Designing a minibinder against Streptomyces inositol monophosphatase

The binder covers a patch of Streptomyces inositol monophosphatase where a helix bearing charged and polar side chains meets a largely hydrophobic strand and nearby loops. All structures and binding effects described here are computed predictions, not measurements.

Target sequence: MRTWSGHRAHVTERTSTRGARTQALNPAGWPEELLTALHRQVFLMASMGCIVDLVTGRADAVVIAGPPMGYEDVAPLPVIVSEAGGRVTDLDGTSVLQGDMTVLATNGLLHEAMLDLVEGLPRSRDLHALDDAV

Starting binder sequence: SIKDFLKKKTDKLYVELFRLFNEYVELAKGDEEAENKIQIAFYEFNDAKQENDLSEEEMSELIEEYIKKIKEMIKEIQQ

Modelled complex:
């Protein structure tokens, strides 16, 4: 079996949020409160590799705060990340397939702590809340 | 309180710095040397931020230093 040669697509084993290399995708539209809260708790970077960096161990977490992500951008992430040993939810800890286009993708070990950091913080979707009215 | 004022000031400066980081990342796309440069700047900033348990004033000064640095990098890459 060639499992050792296939382990290049694997997330990190970091367990602490302090210094956790956390990539912010499309951060230009992020609410300022989200930026400042994460900056104080993690190593927050603008993403260049995003999910590729997570699944190859170059990042510990990825945060997507909402638009302009579409379904086709988000739908493959649970499979890609879980195959590398990580975890994906939205920023509320539920399935990304349910429609607000936020994403928390992590090495798994950080996931609950990262959800706690973003609990109650605004998302980019909050800037467009009127667009969700029916 | 004075502590809340200093924290708000630091937070505003950080938002400016982070947006400048992101602006440089966008300019650097496809330019391997520039991509390396901004990655180094992220790591240097984070190391300085975490090594010393900075006061709010020290954090503000560090952020202001990097605001200047990234603005200079942006000017350089746009030439």
């Amino acid at each position: 079996m060639r499992t050792w040669s296939g382990h290049r697509a694997h997330v990190t084993e970091r367990t602490s949020t302090r210094g956790a290399r956390t990539q912010a995708l499309n951060p230009a539209g992020w609410p300022e409160e989200l930026l400042t809260a994460l900056h104080r708790q993690v190593f927050l970077m603008a993403s260049m590799g995003c999910i590729v960096d997570l699944v190859t161990g170059r990042a510990d977490a990825v945060v997507i705060a909402g638009p302009p992500m579409g379904y086709e951008d988000v739908a493959p992430l649970p499979v890609i990340v879980s195959e590398a040993g990580g975890r994906v939810t939205d920023l509320d800890g539920t399935s990304v397939l349910q429609g607000d286009m936020t994403v928390l993708a992590t090495n798994g070990l950080l996931h609950e702590a990262m959800l706690d950091l973003v609990e109650g913080l605004p998302r980019s979707r909050d800037l467009h809340a009127l667009d969700d009215a029916v | 309180s004075i502590k809340d004022f200093l924290k708000k000031k630091t937070d505003k400066l950080y938002v400016e710095l982070f947006r400048l980081f992101n602006e440089y990342v966008e300019l650097a796309k496809g330019d391997e040397e520039a991509e390396n440069k901004i990655q180094i700047a992220f790591y240097e900033f984070n190391d300085a931020k975490q090594e010393n348990d900075l006061s709010e004033e020290e954090m503000s000064e560090l952020i202001e230093e990097y605001i200047k640095k990234i603005k200079e990098m942006i000017k350089e890459i746009q030439q």

The binder has three helices. Initially, helix 1 lies against target Glu32, Thr36, His39 and Arg40, and sets its Phe18 among nonpolar target residues including Pro27 and Leu44. Helix 2 covers target Phe43, Met45, Ala46 and Met48 and reaches target His39 and Arg18. Helix 3 contributes a salt bridge from Glu56 to target Arg40. All substitutions are in the binder.

1. Against the starting design, E35Q+F42I+N46S is predicted to lose on binding. On helix 2, Gln35 gives up the glutamate's contact with target Met48. Binder Phe42 spans target Phe43, Met45 and Ala46, whereas isoleucine reaches only Met45. Binder Ser46 still meets target Phe43. Thinner coverage of this hydrophobic surface may explain the loss, and the starting design stays.

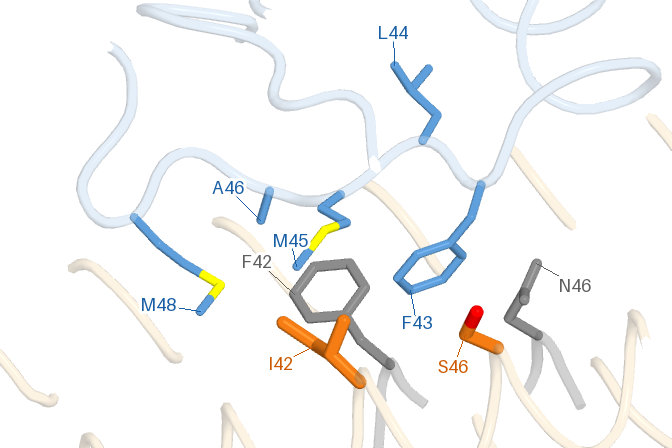
F42I+N46S near target Phe43, Met45 and Ala46, with old side chains gray, new ones orange and target residues blue. Here and below, any dashes link polar atoms that lie close in one sampled model; only those that persist from model to model count as bonds in the text.

2. The predicted effect of T10A on binding is positive. Threonine and alanine at this helix 1 position both merely graze target Arg40, while binder Lys49 gains a hydrogen bond to the backbone of target Val42. Alanine favors helices more than threonine does, so the benefit may be indirect. T10A is carried forward.

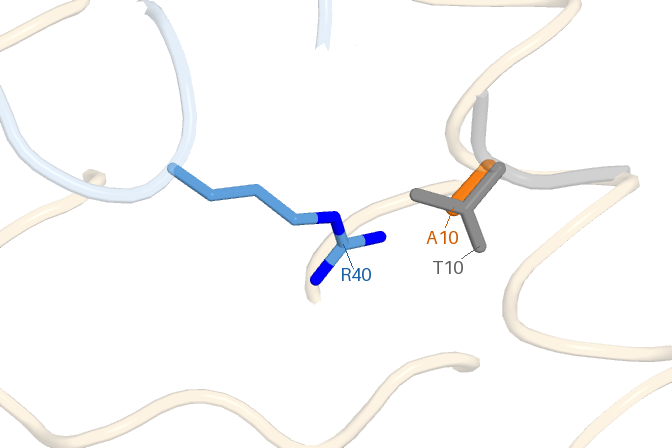
T10A beside target Arg40.

3. Mutant E35V+N46I+M59S is predicted to lower affinity sharply. Beforehand, binder Glu35 rests on target Met48, binder Asn46 on target Phe43, and binder Met59 just brushes target His39. The mutant cannot be placed reliably on the target, so its contacts offer no explanation. It is dropped.

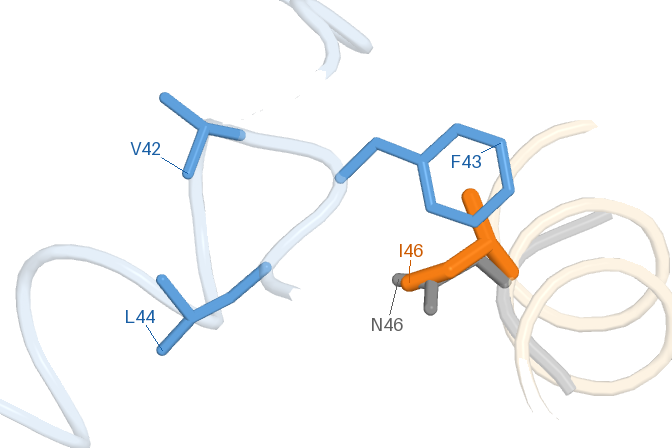
N46I near target Val42, Phe43 and Leu44, with the mutant overlaid on the earlier design's pose.

4. Against the best design so far, K49N+Q50I is expected to lose on binding. Lys49 on helix 2 hydrogen-bonds to target His39 and to the backbone of target His39 and Val42; the shorter asparagine hardly reaches His39. Binder Ile50 fits more closely than glutamine against target Arg18, Arg40, Gln41 and Phe43, but apparently cannot compensate. Neither substitution is kept.

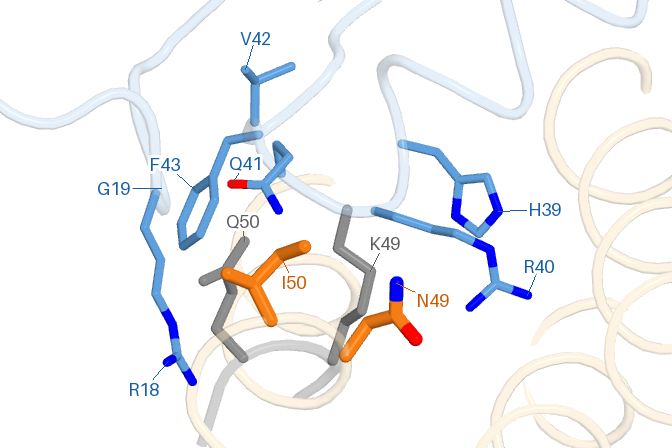
K49N+Q50I among target Arg18, His39, Arg40 and Phe43.

5. The predicted effect of Y43D+K49R on binding is strongly negative. Binder Tyr43 lies against target Phe43 and Met45, a nonpolar surface that aspartate suits poorly and fails to hold. Binder Arg49 keeps only the bond to the backbone of target His39. The binder also shifts, and its Tyr14 leaves target Leu35. Either substitution could be responsible, and both are discarded.

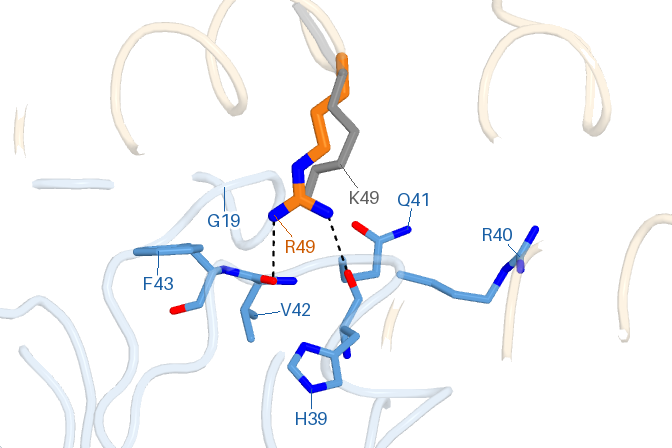
K49R near target His39 and Val42, with the old binder overlaid on the new pose.

6. Mutant R19Y+Q50F is predicted to be affinity-enhancing. On helix 1, Arg19 only skims target Glu32, whereas tyrosine hydrogen-bonds to the backbone of target Ala28. Binder Phe50 replaces glutamine's glancing contacts with packing against target Arg18, Gly19, Arg40, Gln41 and Val42, plus a backbone hydrogen bond to Arg18. Both larger contacts plausibly help, and both substitutions are carried forward.

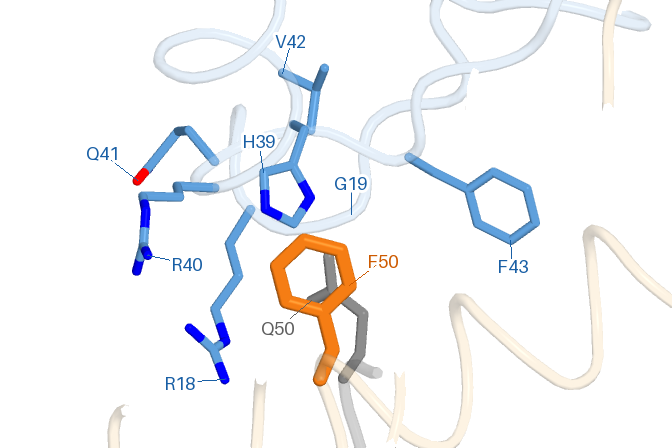
Q50F among target Arg18, Gly19, Arg40, Gln41 and Val42.

7. Against the best design so far, N22I+F50H loses heavily on predicted binding. Binder Asn22 has only light contact with target Pro27 and Ala46, while binder Phe50 is well packed. The more polar histidine may replace that ring poorly, but the mutant has no dependable placement to show the cause. It is set aside.

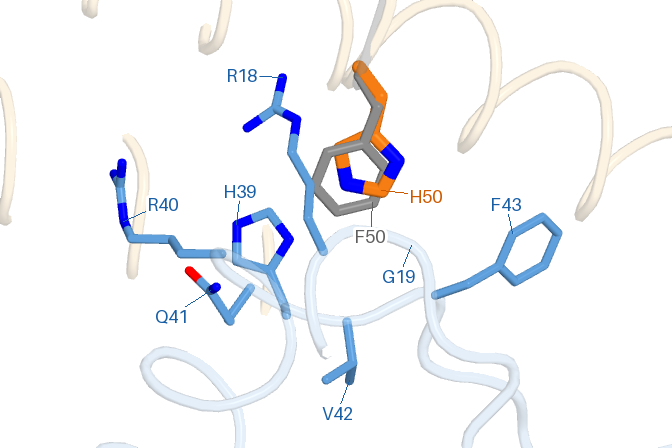
F50H near target Arg18, Arg40 and Gln41, with the mutant overlaid on the earlier design's pose.

8. The computed effect of K7R on binding is about neutral. Either side chain on helix 1 leans on target Arg40 and puts a positive charge beside it, so the chemistry changes little. Binder Lys7 stays.

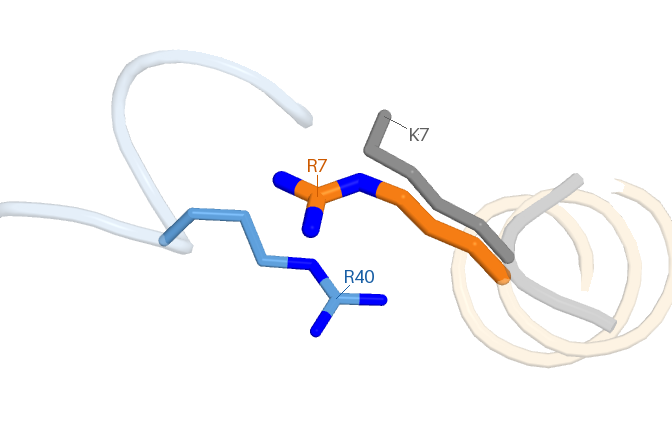
K7R beside target Arg40.

9. Mutant D11N+Y19L+D53M is predicted to be affinity-lowering. Binder Asn11 still touches target Thr36 but trades the salt bridge with target Arg40 for a hydrogen bond. Binder Leu19 loses the bond to target Ala28, and Met53, in a binder loop, loses the salt bridge with target Arg18. Any of these polar losses could matter, and none of the substitutions is kept.

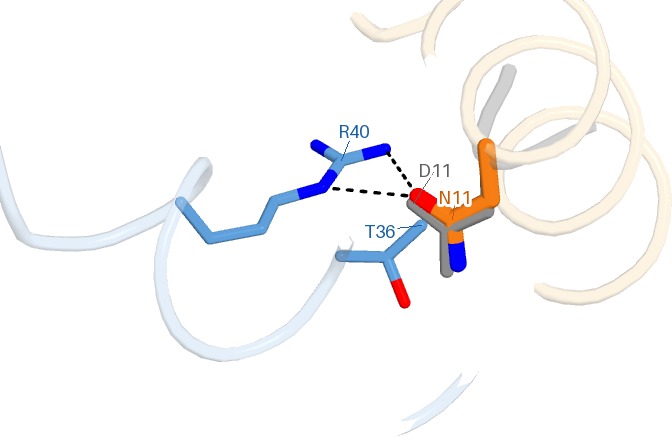
D11N beside target Thr36 and Arg40.

10. Against the best design so far, Y14F+F18M+E26I is predicted to win on binding. On helix 1, Phe14 keeps target His39 and adds Leu44. The flexible binder Met18 releases target Leu35 but retains Pro27, Leu44, Met45 and Ala46. Binder position 26 makes no lasting contact either way. A better nonpolar fit around target Leu44 is plausible, though no single substitution can be credited. All three are carried forward.

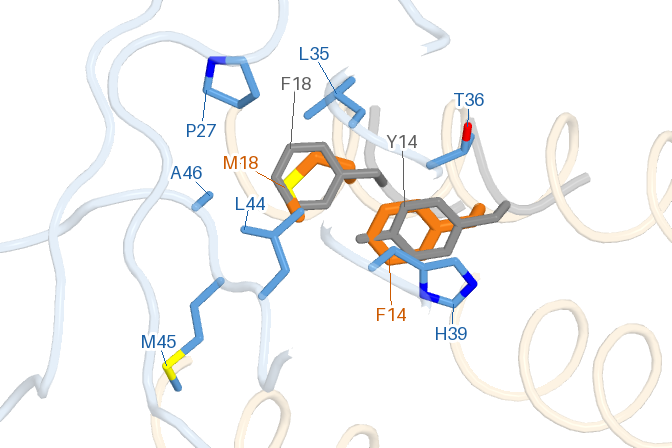
Y14F+F18M among target Pro27, Leu35, His39 and Leu44.

11. The predicted effect of A10Q+F42V on binding is strongly negative. Binder Gln10 gains a hydrogen bond to target Arg40, but binder Glu56 loses its salt bridge there. Binder Val42 keeps target Met45 without reaching Ala46, and binder Glu35 and Ile38 come off target Met48. Disturbed charge pairing and reduced packing may both contribute. The mutant is dropped.

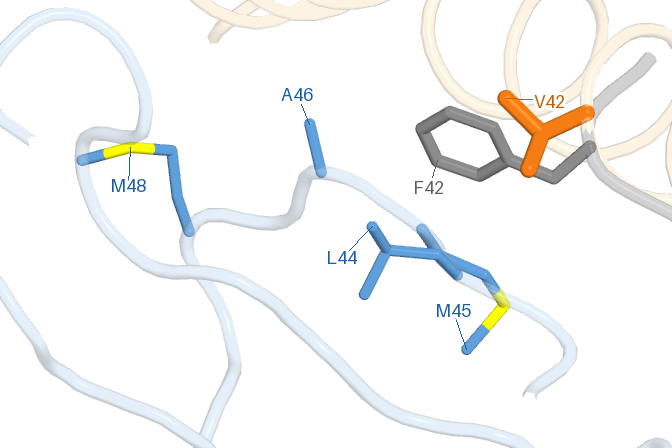
F42V near target Met45, Ala46 and Met48.

12. Mutant F42Q+D47N is modelled as affinity-enhancing. Binder Gln42 preserves the ring's contacts with target Met45 and Ala46 and adds a hydrogen bond to the Ala46 backbone. This suggests that reach, which isoleucine and valine lack, matters more than aromaticity. Binder Asn47 rests on target Phe43 as aspartate does, but without a charge against the ring. Both are carried forward.

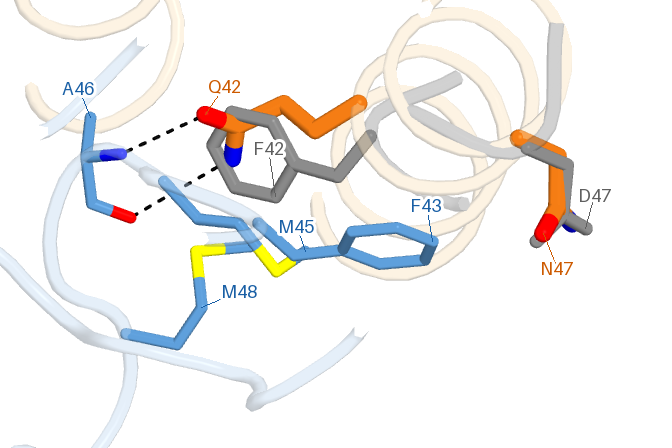
F42Q+D47N beside target Phe43, Met45 and Ala46.

13. Against the best design so far, Q39L+K49G is expected to lose on binding. On helix 2, Gln39 contacts target Met48, whereas leucine only grazes target Met45. Binder Gly49 forfeits the hydrogen bonds to target His39 and Val42 and may loosen the helix. Binder Tyr43 also leaves target Phe43. Neither substitution is retained.

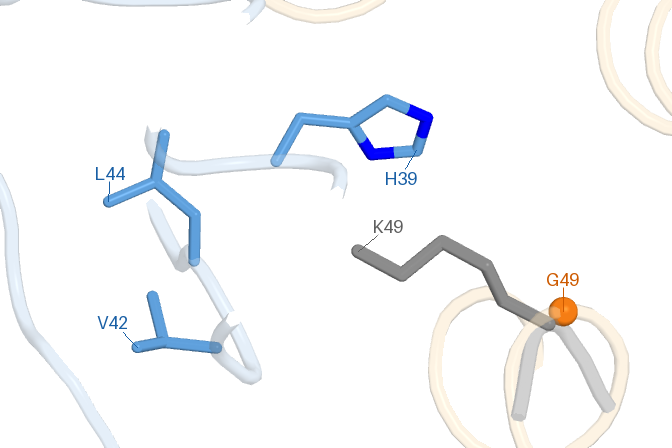
K49G near target His39, Val42 and Leu44.

14. The predicted effect of D11H+V15I on binding is negative. Binder His11 hydrogen-bonds to target Thr36 but lacks the salt bridge to target Arg40. Binder Ile15 keeps target Glu32 and adds Leu35. Elsewhere, the start of helix 1 gains contacts while binder Phe14 leaves target Leu44. As in mutant 9, the missing negative charge is a plausible cause. The pair is discarded.

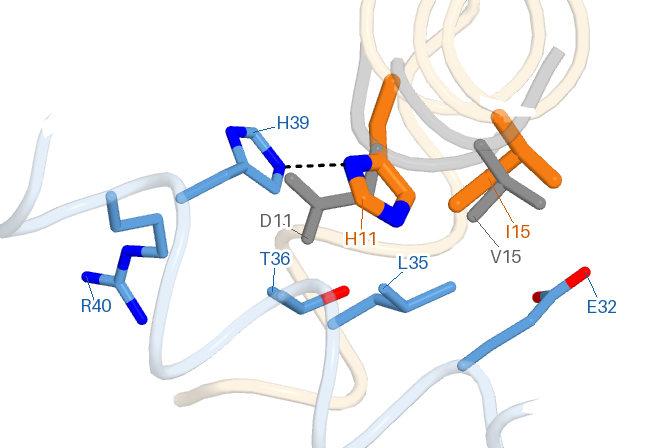
D11H+V15I along target Glu32, Leu35, Thr36 and Arg40.

15. Mutant K49E is predicted to be roughly affinity-preserving. Despite the reversed charge, binder Glu49 still hydrogen-bonds to target His39, though the bonds to the target backbone disappear. Asparagine, arginine and glycine all lack this bond to the histidine side chain, suggesting that it matters more than charge. Binder Lys49 stays.

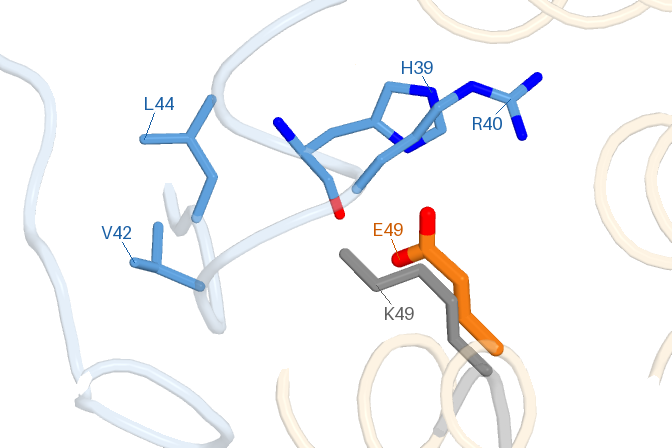
K49E near target His39, Arg40 and Val42.

16. Against the best design so far, K7R+M18F loses on predicted binding. Binder Arg7 sits against target Arg40 as lysine does. Binder Phe18 adds target Ala24 and Leu35, but binder Gln42 loses its packing against target Ala46. Since K7R alone is about neutral in an earlier design, the rigid ring is the likelier cause, perhaps by disturbing the neighboring fit. Neither is kept.

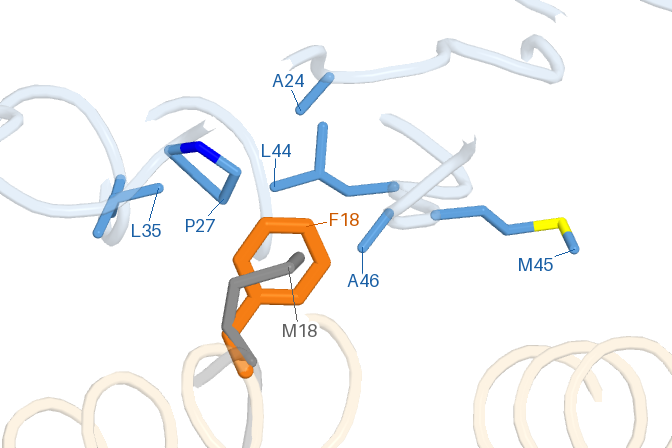
M18F among target Ala24, Pro27, Leu35, Leu44 and Ala46.

The best design overall is mutant 12, which carries T10A+Y14F+F18M+R19Y+E26I+F42Q+D47N+Q50F and is predicted to bind far better than the start, with a confidently modelled interface.

Final binder sequence: SIKDFLKKKADKLFVELMYLFNEYVILAKGDEEAENKIQIAQYEFNNAKFENDLSEEEMSELIEEYIKKIKEMIKEIQQ

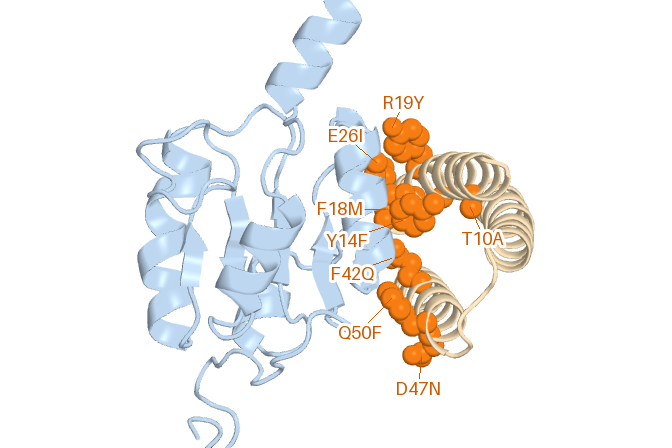
The final complex, with the target pale blue, the binder pale orange and side chains that differ from the start as orange spheres.

On binder helix 1, the predictions favor alanine at position 10 and an aspartate at 11, which joins binder Glu56 in pairing with target Arg40. They also favor nonpolar Phe14 and flexible Met18 against target Leu44, and a tyrosine at 19 beside target Ala28.

On helix 2, they favor a side chain at 42 that reaches target Ala46 and can bond to its backbone, as glutamine does. Uncharged binder Tyr43, Asn46 and Asn47 cover target Phe43. Position 49 appears to need a hydrogen-bonding partner for target His39, either lysine or glutamate, and position 50 a large nonpolar ring against target Arg18 and Gln41.

The predictions discourage short branched residues at binder position 42, aspartate at 43, removing the charge at 11 and losing the histidine bond at 49. Most of these preferences are inferred from combined substitutions, and only T10A shows a predicted gain on its own.